# Nanobody variants against a ThiamineS protein

The target is the ThiamineS protein of Dethiobacter alkaliphilus.

Target sequence: MSEMQAVEIRCFGKLRRVHDERQWPVPYYYTIKKECSAAELVQMLNLSEEEVEAVFINGNVTALEKGRIKPGDRVGIIPFGTPGAVRLLLGIKQPQKE

Starting nanobody, numbered sequentially rather than by an antibody scheme: EVQLVESGGGLVRAGGSLRLSCAASLRTFSRIILAMGWFRQDPGKEREFVAAITWFGNSTSYPDSVKGRFTISKDNARNAVYLQMNNLKPEDTAVYYCAVLVDDPDLGGFTIYWGQGTQVTVSS

Predicted structure:
Amino acid sequence: MSEMQAVEIRCFGKLRRVHDERQWPVPYYYTIKKECSAAELVQMLNLSEEEVEAVFINGNVTALEKGRIKPGDRVGIIPFGTPGAVRLLLGIKQPQKE
Amino acid sequence: EVQLVESGGGLVRAGGSLRLSCAASLRTFSRIILAMGWFRQDPGKEREFVAAITWFGNSTSYPDSVKGRFTISKDNARNAVYLQMNNLKPEDTAVYYCAVLVDDPDLGGFTIYWGQGTQVTVSS
């Protein structure tokens, strides 16, 4: 029986509404039993991968397809359409699309 | 609700150095700093990104125009960010603005607060 460690979830930008709509505190603590991918976490949270550009894991921005999330991690969910100044401050590379 | 105090600007000869400082004053309850950084602007031109540092990591970013000459650093305990500017050139002349990116649940997500700006002038 492990003492489950929650993942600390913050949805950013336009996805911030998820916290309000679902009555999640900020941050929201979500229990996972073992390491998962960022894409798996997004699906477990009932978020669309089409709306999520990247994740913030323990202070580092990582592409959705590359991220690994462990129990106890701090995760920020970063949407597509984030304003340019916000993207620059977070260090998100511009998408290839014009 | 968030106030920024910038300092360190001034007049310097080309090749010289300046160090900008910016401290953020936050109410303690729901606001989390995610990143801080610097932008600069000449009158009549668009604001240009200069440097950023993430708050709970240590990732820094710079455009090519300042990479290798400017260094951003932080002091998390004081909610402060610093920009060390070396080998200054006349084209670095601008008003430099501190920026703080916060997660503000009362405002529904990402919010950037801007300082009032500090003038940096680099003479030949």
């Amino acid at each position: 029986m492990s003492e489950m460690q929650a993942v600390e979830i913050r949805c950013f930008g336009k996805l911030r509404r998820v916290h309000d709509e679902r009555q999640w505190p900020v941050p929201y603590y979500y229990t996972i039993k073992k390491e998962c991918s960022a894409a798996e976490l997004v699906q477990m949270l009932n978020l669309s991968e089409e709306e999520v550009e990247a994740v913030f894991i323990n202070g580092n921005v990582t592409a959705l397809e590359k991220g690994r999330i462990k129990p106890g991690d701090r995760v920020g969910i970063i949407p597509f359409g984030t304003p340019g100044a916000v993207r620059l401050l977070l260090g998100i590379k511009q998408p290839q699309k014009e | 609700e968030v106030q920024l105090v910038e300092s360190g600007g001034g007049l310097v000869r080309a090749g010289g150095s300046l160090r900008l400082s910016c401290a953020a004053s936050l109410r303690t309850f729901s606001r989390i700093i995610l990143a801080m950084g610097w932008f600069r602007q000449d009158p009549g031109k668009e604001r240009e990104f200069v440097a950023a540092i993430t708050w709970f990591g240590n990732s820094t970013s710079y455009p090519d125009s300042v990479k290798g000459r400017f260094t951003i650093s932080k002091d998390n305990a004081r909610n402060a960010v610093y920009l060390q500017m070396n080998n200054l050139k006349p084209e670095d002349t601008a008003v430099y603005y501190c920026a703080v990116l916060v997660d503000d649940p009362d405002l529904g997500g990402f919010t950037i607060y801007w300082g009032q700006g500090t003038q940096v002038t680099v003479s030949s």

All the structures and binding effects that follow are computed, and none has been measured.

## 1. Positions 35, 101 and 110

The starting nanobody, our first template, takes A to Y at position 35, L to D at position 101 and F to Y at position 110. A35 in CDR1 rests on target L89. In CDR3, L101 covers target V86, L89 and L90, while F110 meets F12, G13, T82, V86 and L90.

In silico, this looks like a large downgrade, with no reliable docking. Bulk or charge against a hydrophobic surface could be responsible, but the mutations cannot be separated. The template stays.

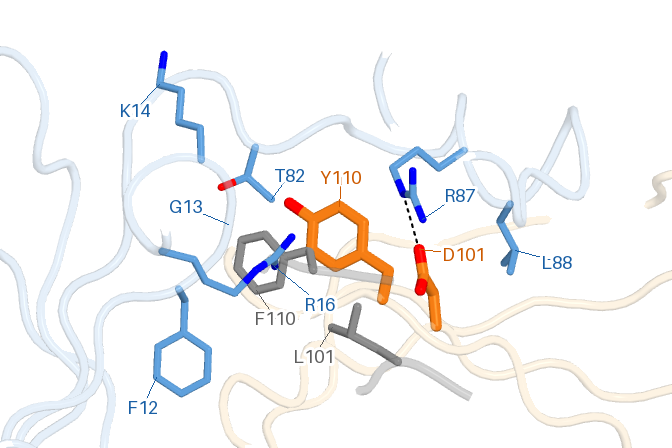
Mutations at 110 (F to Y) and 101 (L to D) near target F12, G13 and T82, with old side chains gray, new ones orange and target residues blue. Throughout, dashed lines are the polar contacts of just the one model drawn; some don't hold up in repeat predictions, and the text doesn't count them.

## 2. Positions 105 and 112

This variant changes CDR3 with P to E at position 105 and I to V at position 112. P105 grazes target R16, and I112 lies against the helical residues A85, V86 and L89.

Binding is predicted to be about the same, so neither mutation is kept. E105 only brushes target R10 and R16, forming no salt bridge. V112 retains just L89, while binder F110 picks up target I78. A smaller hydrophobe seems tolerable at 112.

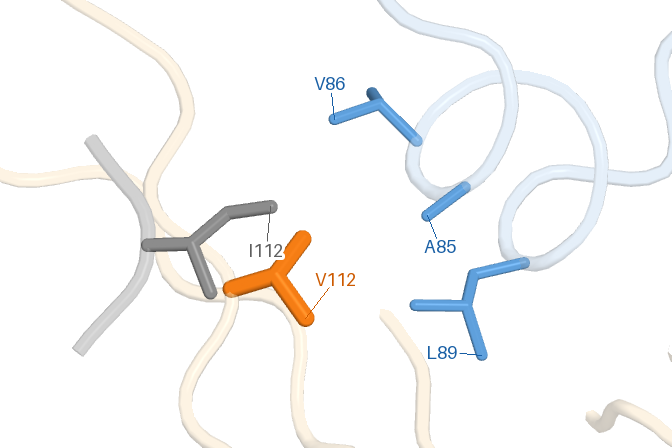
I to V at position 112, beside target A85, V86 and L89.

## 3. Positions 56 and 108

Next come F to I at position 56 in CDR2 and G to R at position 108 in CDR3. Binder F56 skims target N58, G59 and R74, and G108 skims G13 and R16.

The computed call is no real difference, and the template stands. I56 settles against target G59 and R74, while R108 finds no lasting partner. The aromatic ring at 56 appears dispensable.

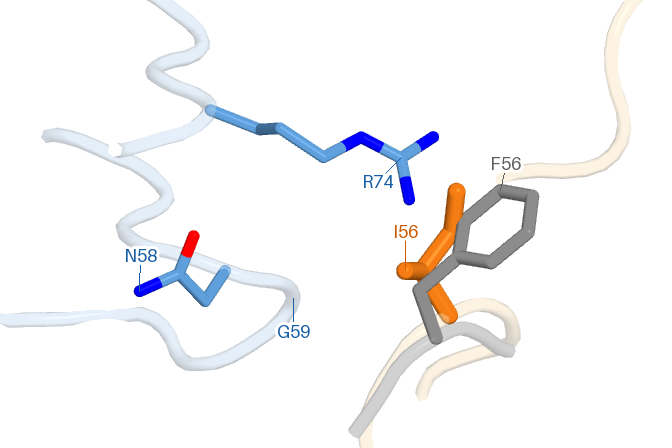
F to I at position 56, with target N58, G59 and R74.

## 4. Positions 103 and 112

Here we have D to K at position 103 and I to S at position 112. D103 forms salt bridges with target R10 and R16 and leans on F12, while I112 contacts the A85–L89 stretch.

The model makes this a much poorer binder, without a credible pose, and it is dropped. Lysine would face like charges and serine would give up hydrophobic contact. Either could explain the loss.

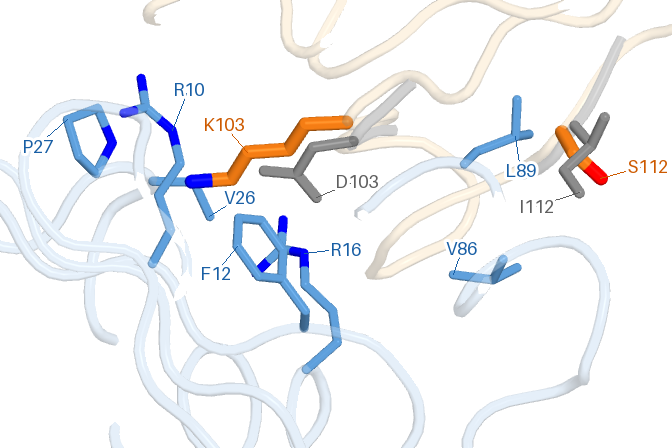
D to K at 103 and I to S at 112, laid onto the template's pose near target R10, R16, V86 and L89.

## 5. Positions 57, 101 and 112

The mutations are G to V at position 57, L to Y at position 101 and I to T at position 112. G57 in CDR2 lightly touches target N58, G59 and N60. L101 and I112 share target V86 and L89.

Interaction is predicted to be strongly disfavoured, and no convincing complex emerges. Both helix contacts acquire hydroxyls and CDR2 loses a flexible glycine, so there are several suspects. Nothing carries forward.

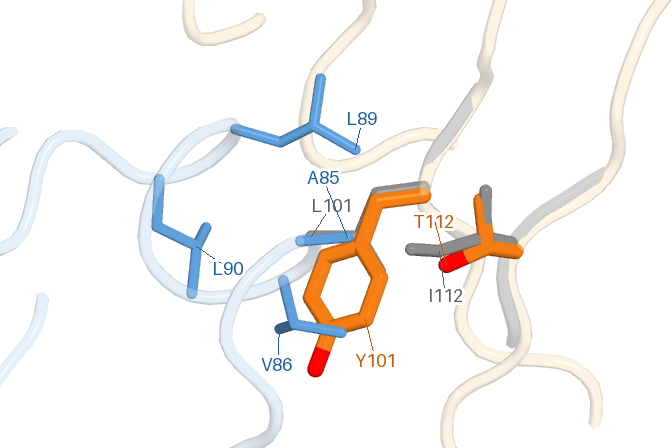
L to Y at 101 and I to T at 112, laid onto the template's pose beside target A85, V86, L89 and L90.

## 6. Position 101

This variant carries only L to E at position 101, replacing the leucine that sits against target V86, L89 and L90.

The predicted verdict is far worse, with no dependable pose, so leucine stays. This time the mutation is isolated. Burying a carboxylate among aliphatic side chains probably costs hydration with nothing in return, and the same may apply to aspartate in variant 1.

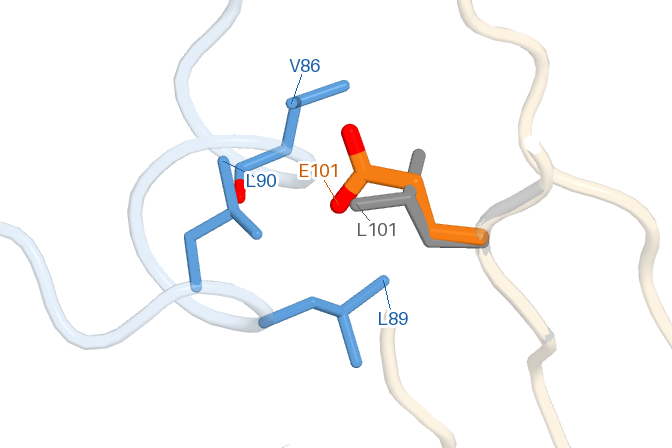
L to E at position 101, laid onto the template's pose against target V86, L89 and L90.

## 7. Positions 32, 101 and 109

Now we combine I to V at position 32, L to R at position 101 and G to S at position 109. I32 in CDR1 grazes target R10, L101 covers the hydrophobic helix face, and G109 in CDR3 brushes G13 and R16.

Computationally this is a steep downgrade that cannot be placed with confidence, and the template holds. Arginine is my main suspect, since that face should suit positive charge no better than negative, but it is not tested alone.

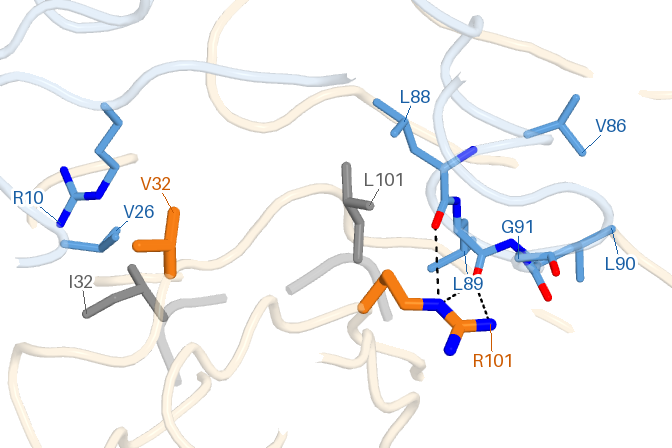
L to R at 101 and I to V at 32, with target R10, V86, L89 and L90.

## 8. Position 37

The single mutation is G to V at position 37, at the end of CDR1, where glycine makes only glancing contact with target L89.

Binding is expected to be heavily disfavoured, and the model finds no trustworthy pose. Glycine is retained. Its value may be the room it leaves, either for target L89 or within the nanobody's own fold.

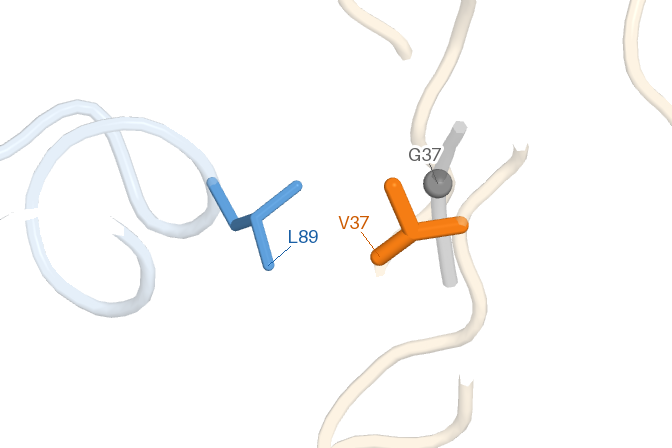
G to V at position 37, next to target L89.

## 9. Positions 61 and 109

This variant has S to V at position 61 in CDR2 and G to W at position 109. S61 skims target L88 and G91, and G109 skims G13 and R16.

The prediction comes out about level, leaving the template unchanged. V61 reaches target P95, and W109 lies against G13 and R16. Position 109 apparently has room for a large ring, though the added contacts bring no net benefit.

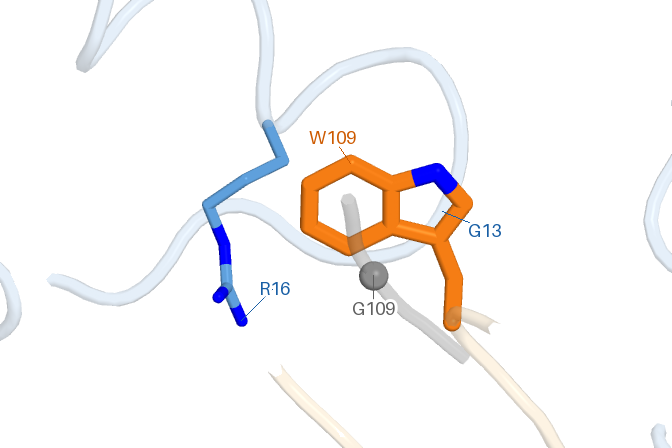
G to W at position 109, beside target G13 and R16.

## 10. Positions 34, 101 and 112

We make L to N at position 34, L to K at position 101 and I to M at position 112. L34 in CDR1 rests on target F12, and the other two bear on the helix around V86 and L89.

In the model this is a major downgrade with no settled binding mode, and it is discarded. Lysine fits the pattern of charge faring badly at 101, although the other mutations may contribute.

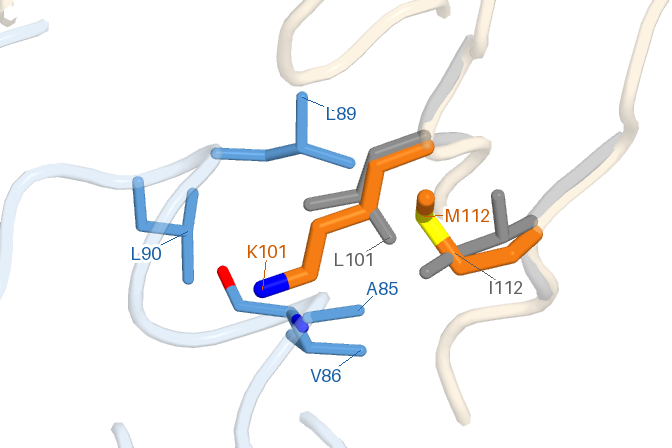
I to M at 112 and L to K at 101, laid onto the template's pose near target A85, V86, L89 and L90.

## 11. Positions 104 and 110

The pair here is D to E at position 104 and F to M at position 110, both in CDR3. D104 has no persistent target contact, whereas F110 spans target F12, G13, T82, V86 and L90.

Predicted binding is essentially unaffected, and the template is kept. E104 also finds no partner, and M110 holds only target F12 and V86. A hydrophobe reaching those residues may be enough, with no need for a ring.

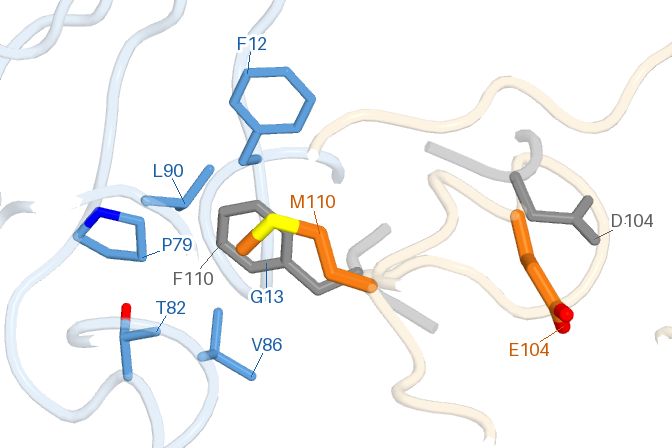
F to M at 110 and D to E at 104, with target F12, G13, T82 and V86.

## 12. Position 35

This is A to L at position 35 alone. The alanine's methyl group sits against target L89.

The computed call is far worse, with no reliable pose, so alanine remains. Leucine is also hydrophobic, which points to size: the binder probably approaches L89 too closely to admit a longer side chain.

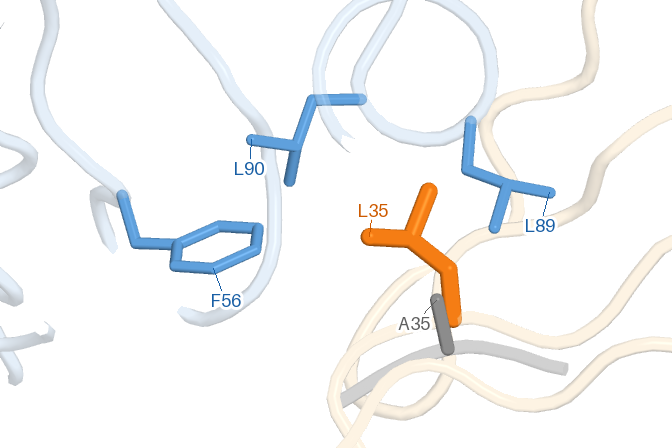
A to L at position 35, near target F56, L89 and L90.

## 13. Positions 37 and 109

Two glycines change, G to M at position 37 and G to Y at position 109. The first lightly touches target L89, the second G13 and R16.

In silico, binding looks much weaker and the docking is uncertain, so neither is adopted. Since tryptophan was tolerated at 109 and valine alone was damaging at 37, methionine is the likelier cause.

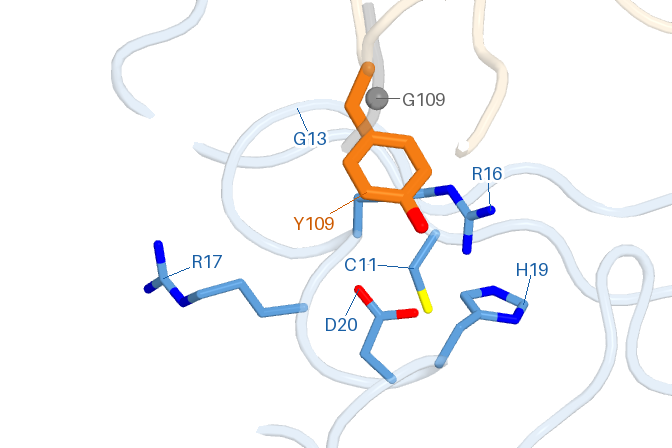
G to Y at position 109, laid onto the template's pose near target G13, R16, R17 and D20.

## 14. Positions 35 and 99

This variant makes A to F at position 35 and A to G at position 99 in CDR3. Both alanines contact target L89.

Interaction is predicted to be sharply disfavoured, with no credible complex, and the template stays. Phenylalanine plausibly crowds position 35 as leucine seems to. The effect of G99 cannot be read separately.

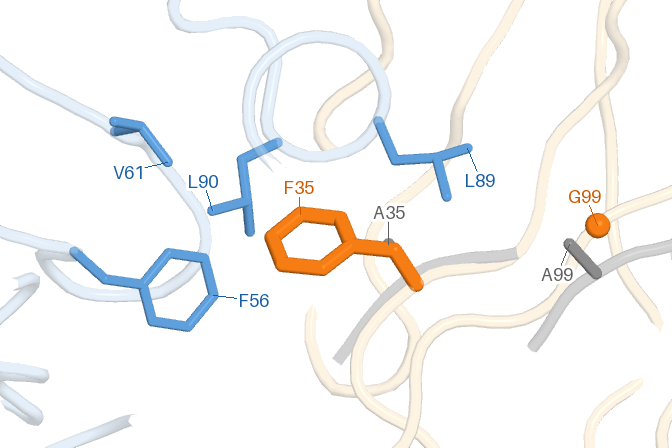
A to F at 35 and A to G at 99, with target F56, L89 and L90.

## 15. Positions 58 and 112

Next are N to G at position 58 in CDR2 and I to L at position 112. Binder N58 has no stable target contact, and I112 lies against target A85, V86 and L89.

The predicted verdict is better, and this becomes the template. G58 grazes target N60, L112 touches its old partners more lightly, and binder L101 loses target L89. These contacts do not explain the gain. Glycine may ease the CDR2 turn, but neither mutation is isolated.

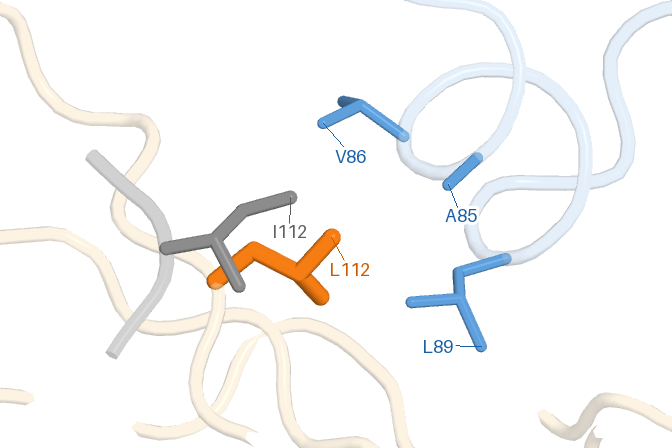
I to L at position 112, beside target A85, V86 and L89.

## 16. Positions 34, 56 and 99

The new template receives L to V at position 34, F to S at position 56 and A to V at position 99. In this complex L34 just reaches target F56, binder F56 skims target N58 and G59, and A99 grazes L89.

By calculation this is a downgrade, and it is set aside. V34 and V99 press more closely on target F56 and L89 respectively, while S56 stays marginal. Binder F39 gains target L88 and L112 gains V86, but F110 loses T82. The contacts offer no clear cause.

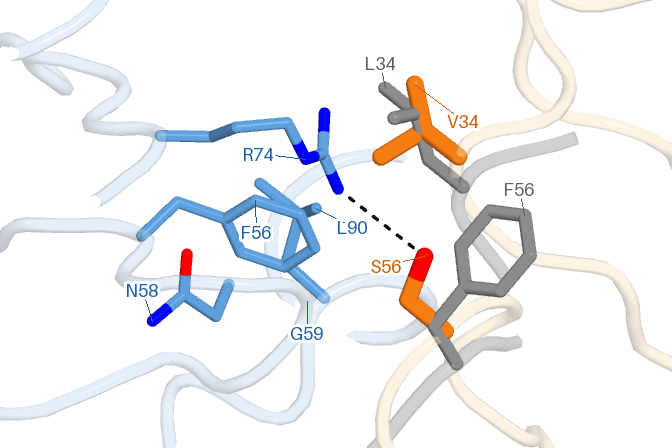
L to V at 34 and F to S at 56, with target F56, N58, G59 and R74.

## 17. Positions 35 and 112

Here A to V at position 35 accompanies L to I at position 112, a return to the starting residue. A35 rests on target L89, and L112 lightly touches A85, V86 and L89.

Binding is predicted to be disfavoured, so the template holds. V35 keeps target L89, and I112 regains its closer contact with the helix. Mild crowding at 35 would fit the earlier variants, but the reversion may also cost something.

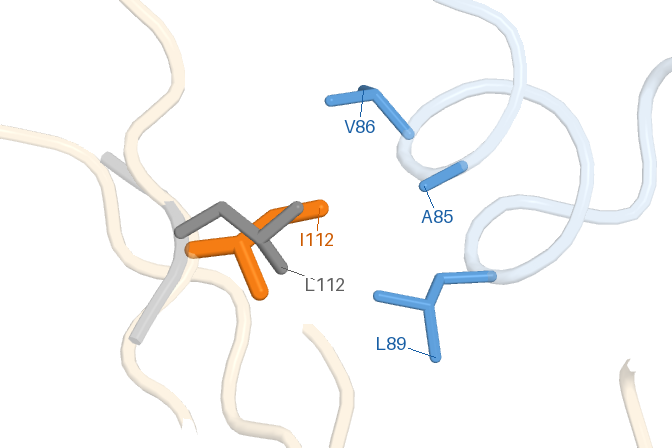
L to I at position 112, against target A85, V86 and L89.

## 18. Positions 56, 108 and 110

This variant combines F to E at position 56, G to Y at position 108 and F to L at position 110. Binder F56 skims target N58 and G59, G108 shares a backbone hydrogen bond with G13, and F110 contacts F12, I78, T82, V86 and L90.

The computed call is better, and all three enter the template. E56 forms a salt bridge with target R74. Y108 keeps the backbone bond and adds packing against G13, while L110 holds F12 and V86. The charge pair is an attractive explanation, but the credit belongs to the set.

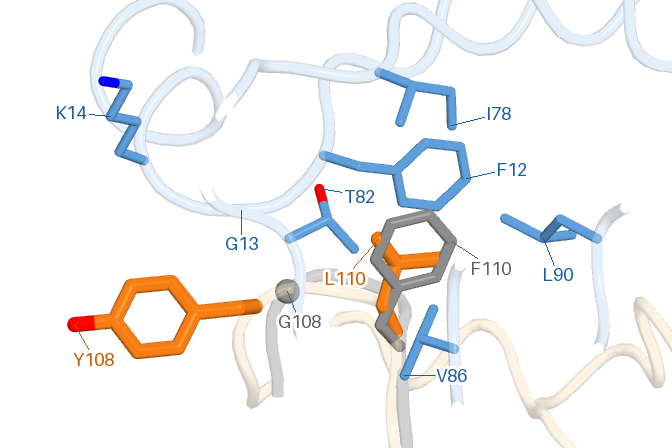
F to L at 110 and G to Y at 108, with target F12, G13, K14 and V86.

## 19. Position 109

The mutation is G to N at position 109, where glycine now brushes target F12 and R16.

In silico this looks like an upgrade, and it is kept. N109 only grazes target G13 and K14, but its neighbours shift. D103 gives up its salt bridges to target R10 and R16 and bonds to the G13 backbone, Y108 loses its own G13 bond, and P105 settles on R16. In CDR2, G57 gains a backbone hydrogen bond with target G59. Asparagine probably acts indirectly, by reshaping CDR3.

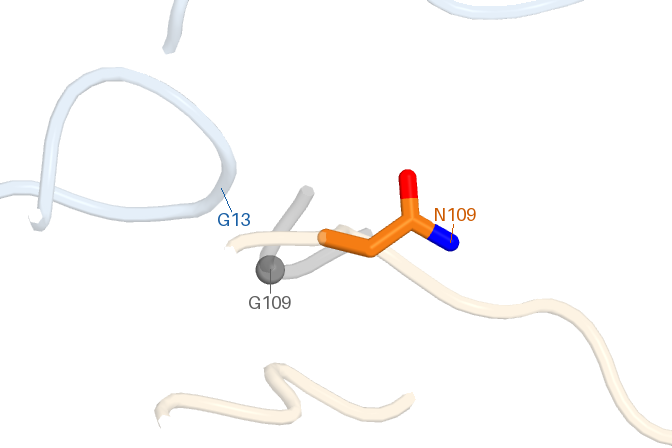
G to N at position 109 near target G13, with the previous binder laid onto the new pose.

## The final design and the target's preferences

Variant 19 is the best design, predicted to bind far better than the start, although its modelled interface is only moderately confident. It carries E56, G58, Y108, N109, L110 and L112.

Final sequence: EVQLVESGGGLVRAGGSLRLSCAASLRTFSRIILAMGWFRQDPGKEREFVAAITWEGGSTSYPDSVKGRFTISKDNARNAVYLQMNNLKPEDTAVYYCAVLVDDPDLYNLTLYWGQGTQVTVSS

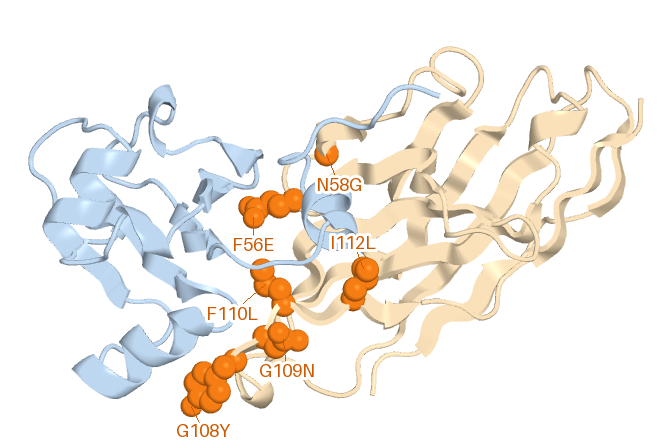
The whole final complex, with the target pale blue, the binder pale orange and side chains that differ from the start as orange spheres.

The predictions favour a close hydrophobic fit to the target's A85–L90 helix. Binder A35, A52 and framework F39 surround target L89, framework F49 meets L88 and P95, and L101 and L112 share V86. Leucine is preferred at 101, and an aliphatic residue suits 112. Positions 35 and 37 appear to need alanine and glycine, since every enlargement came with weaker predicted binding.

Around target F12, the models favour hydrophobes at binder 34 and 110, with leucine sufficient at both. Binder D103 bonds to the target's G13 backbone, so its salt bridges seem dispensable. N109 is favoured beside Y108, which in the final model lies along target R16, R17 and D20 and hydrogen bonds to D20 and the K14 backbone. In CDR2, the favoured arrangement pairs E56 with target R74 and the G57 backbone with target G59, with glycine at 58.

The predictions argue most clearly against charge at 101 and bulk at 35 or 37. Positive charge at 103 and polar residues at 112 are also suspect, though they were only tested alongside other mutations.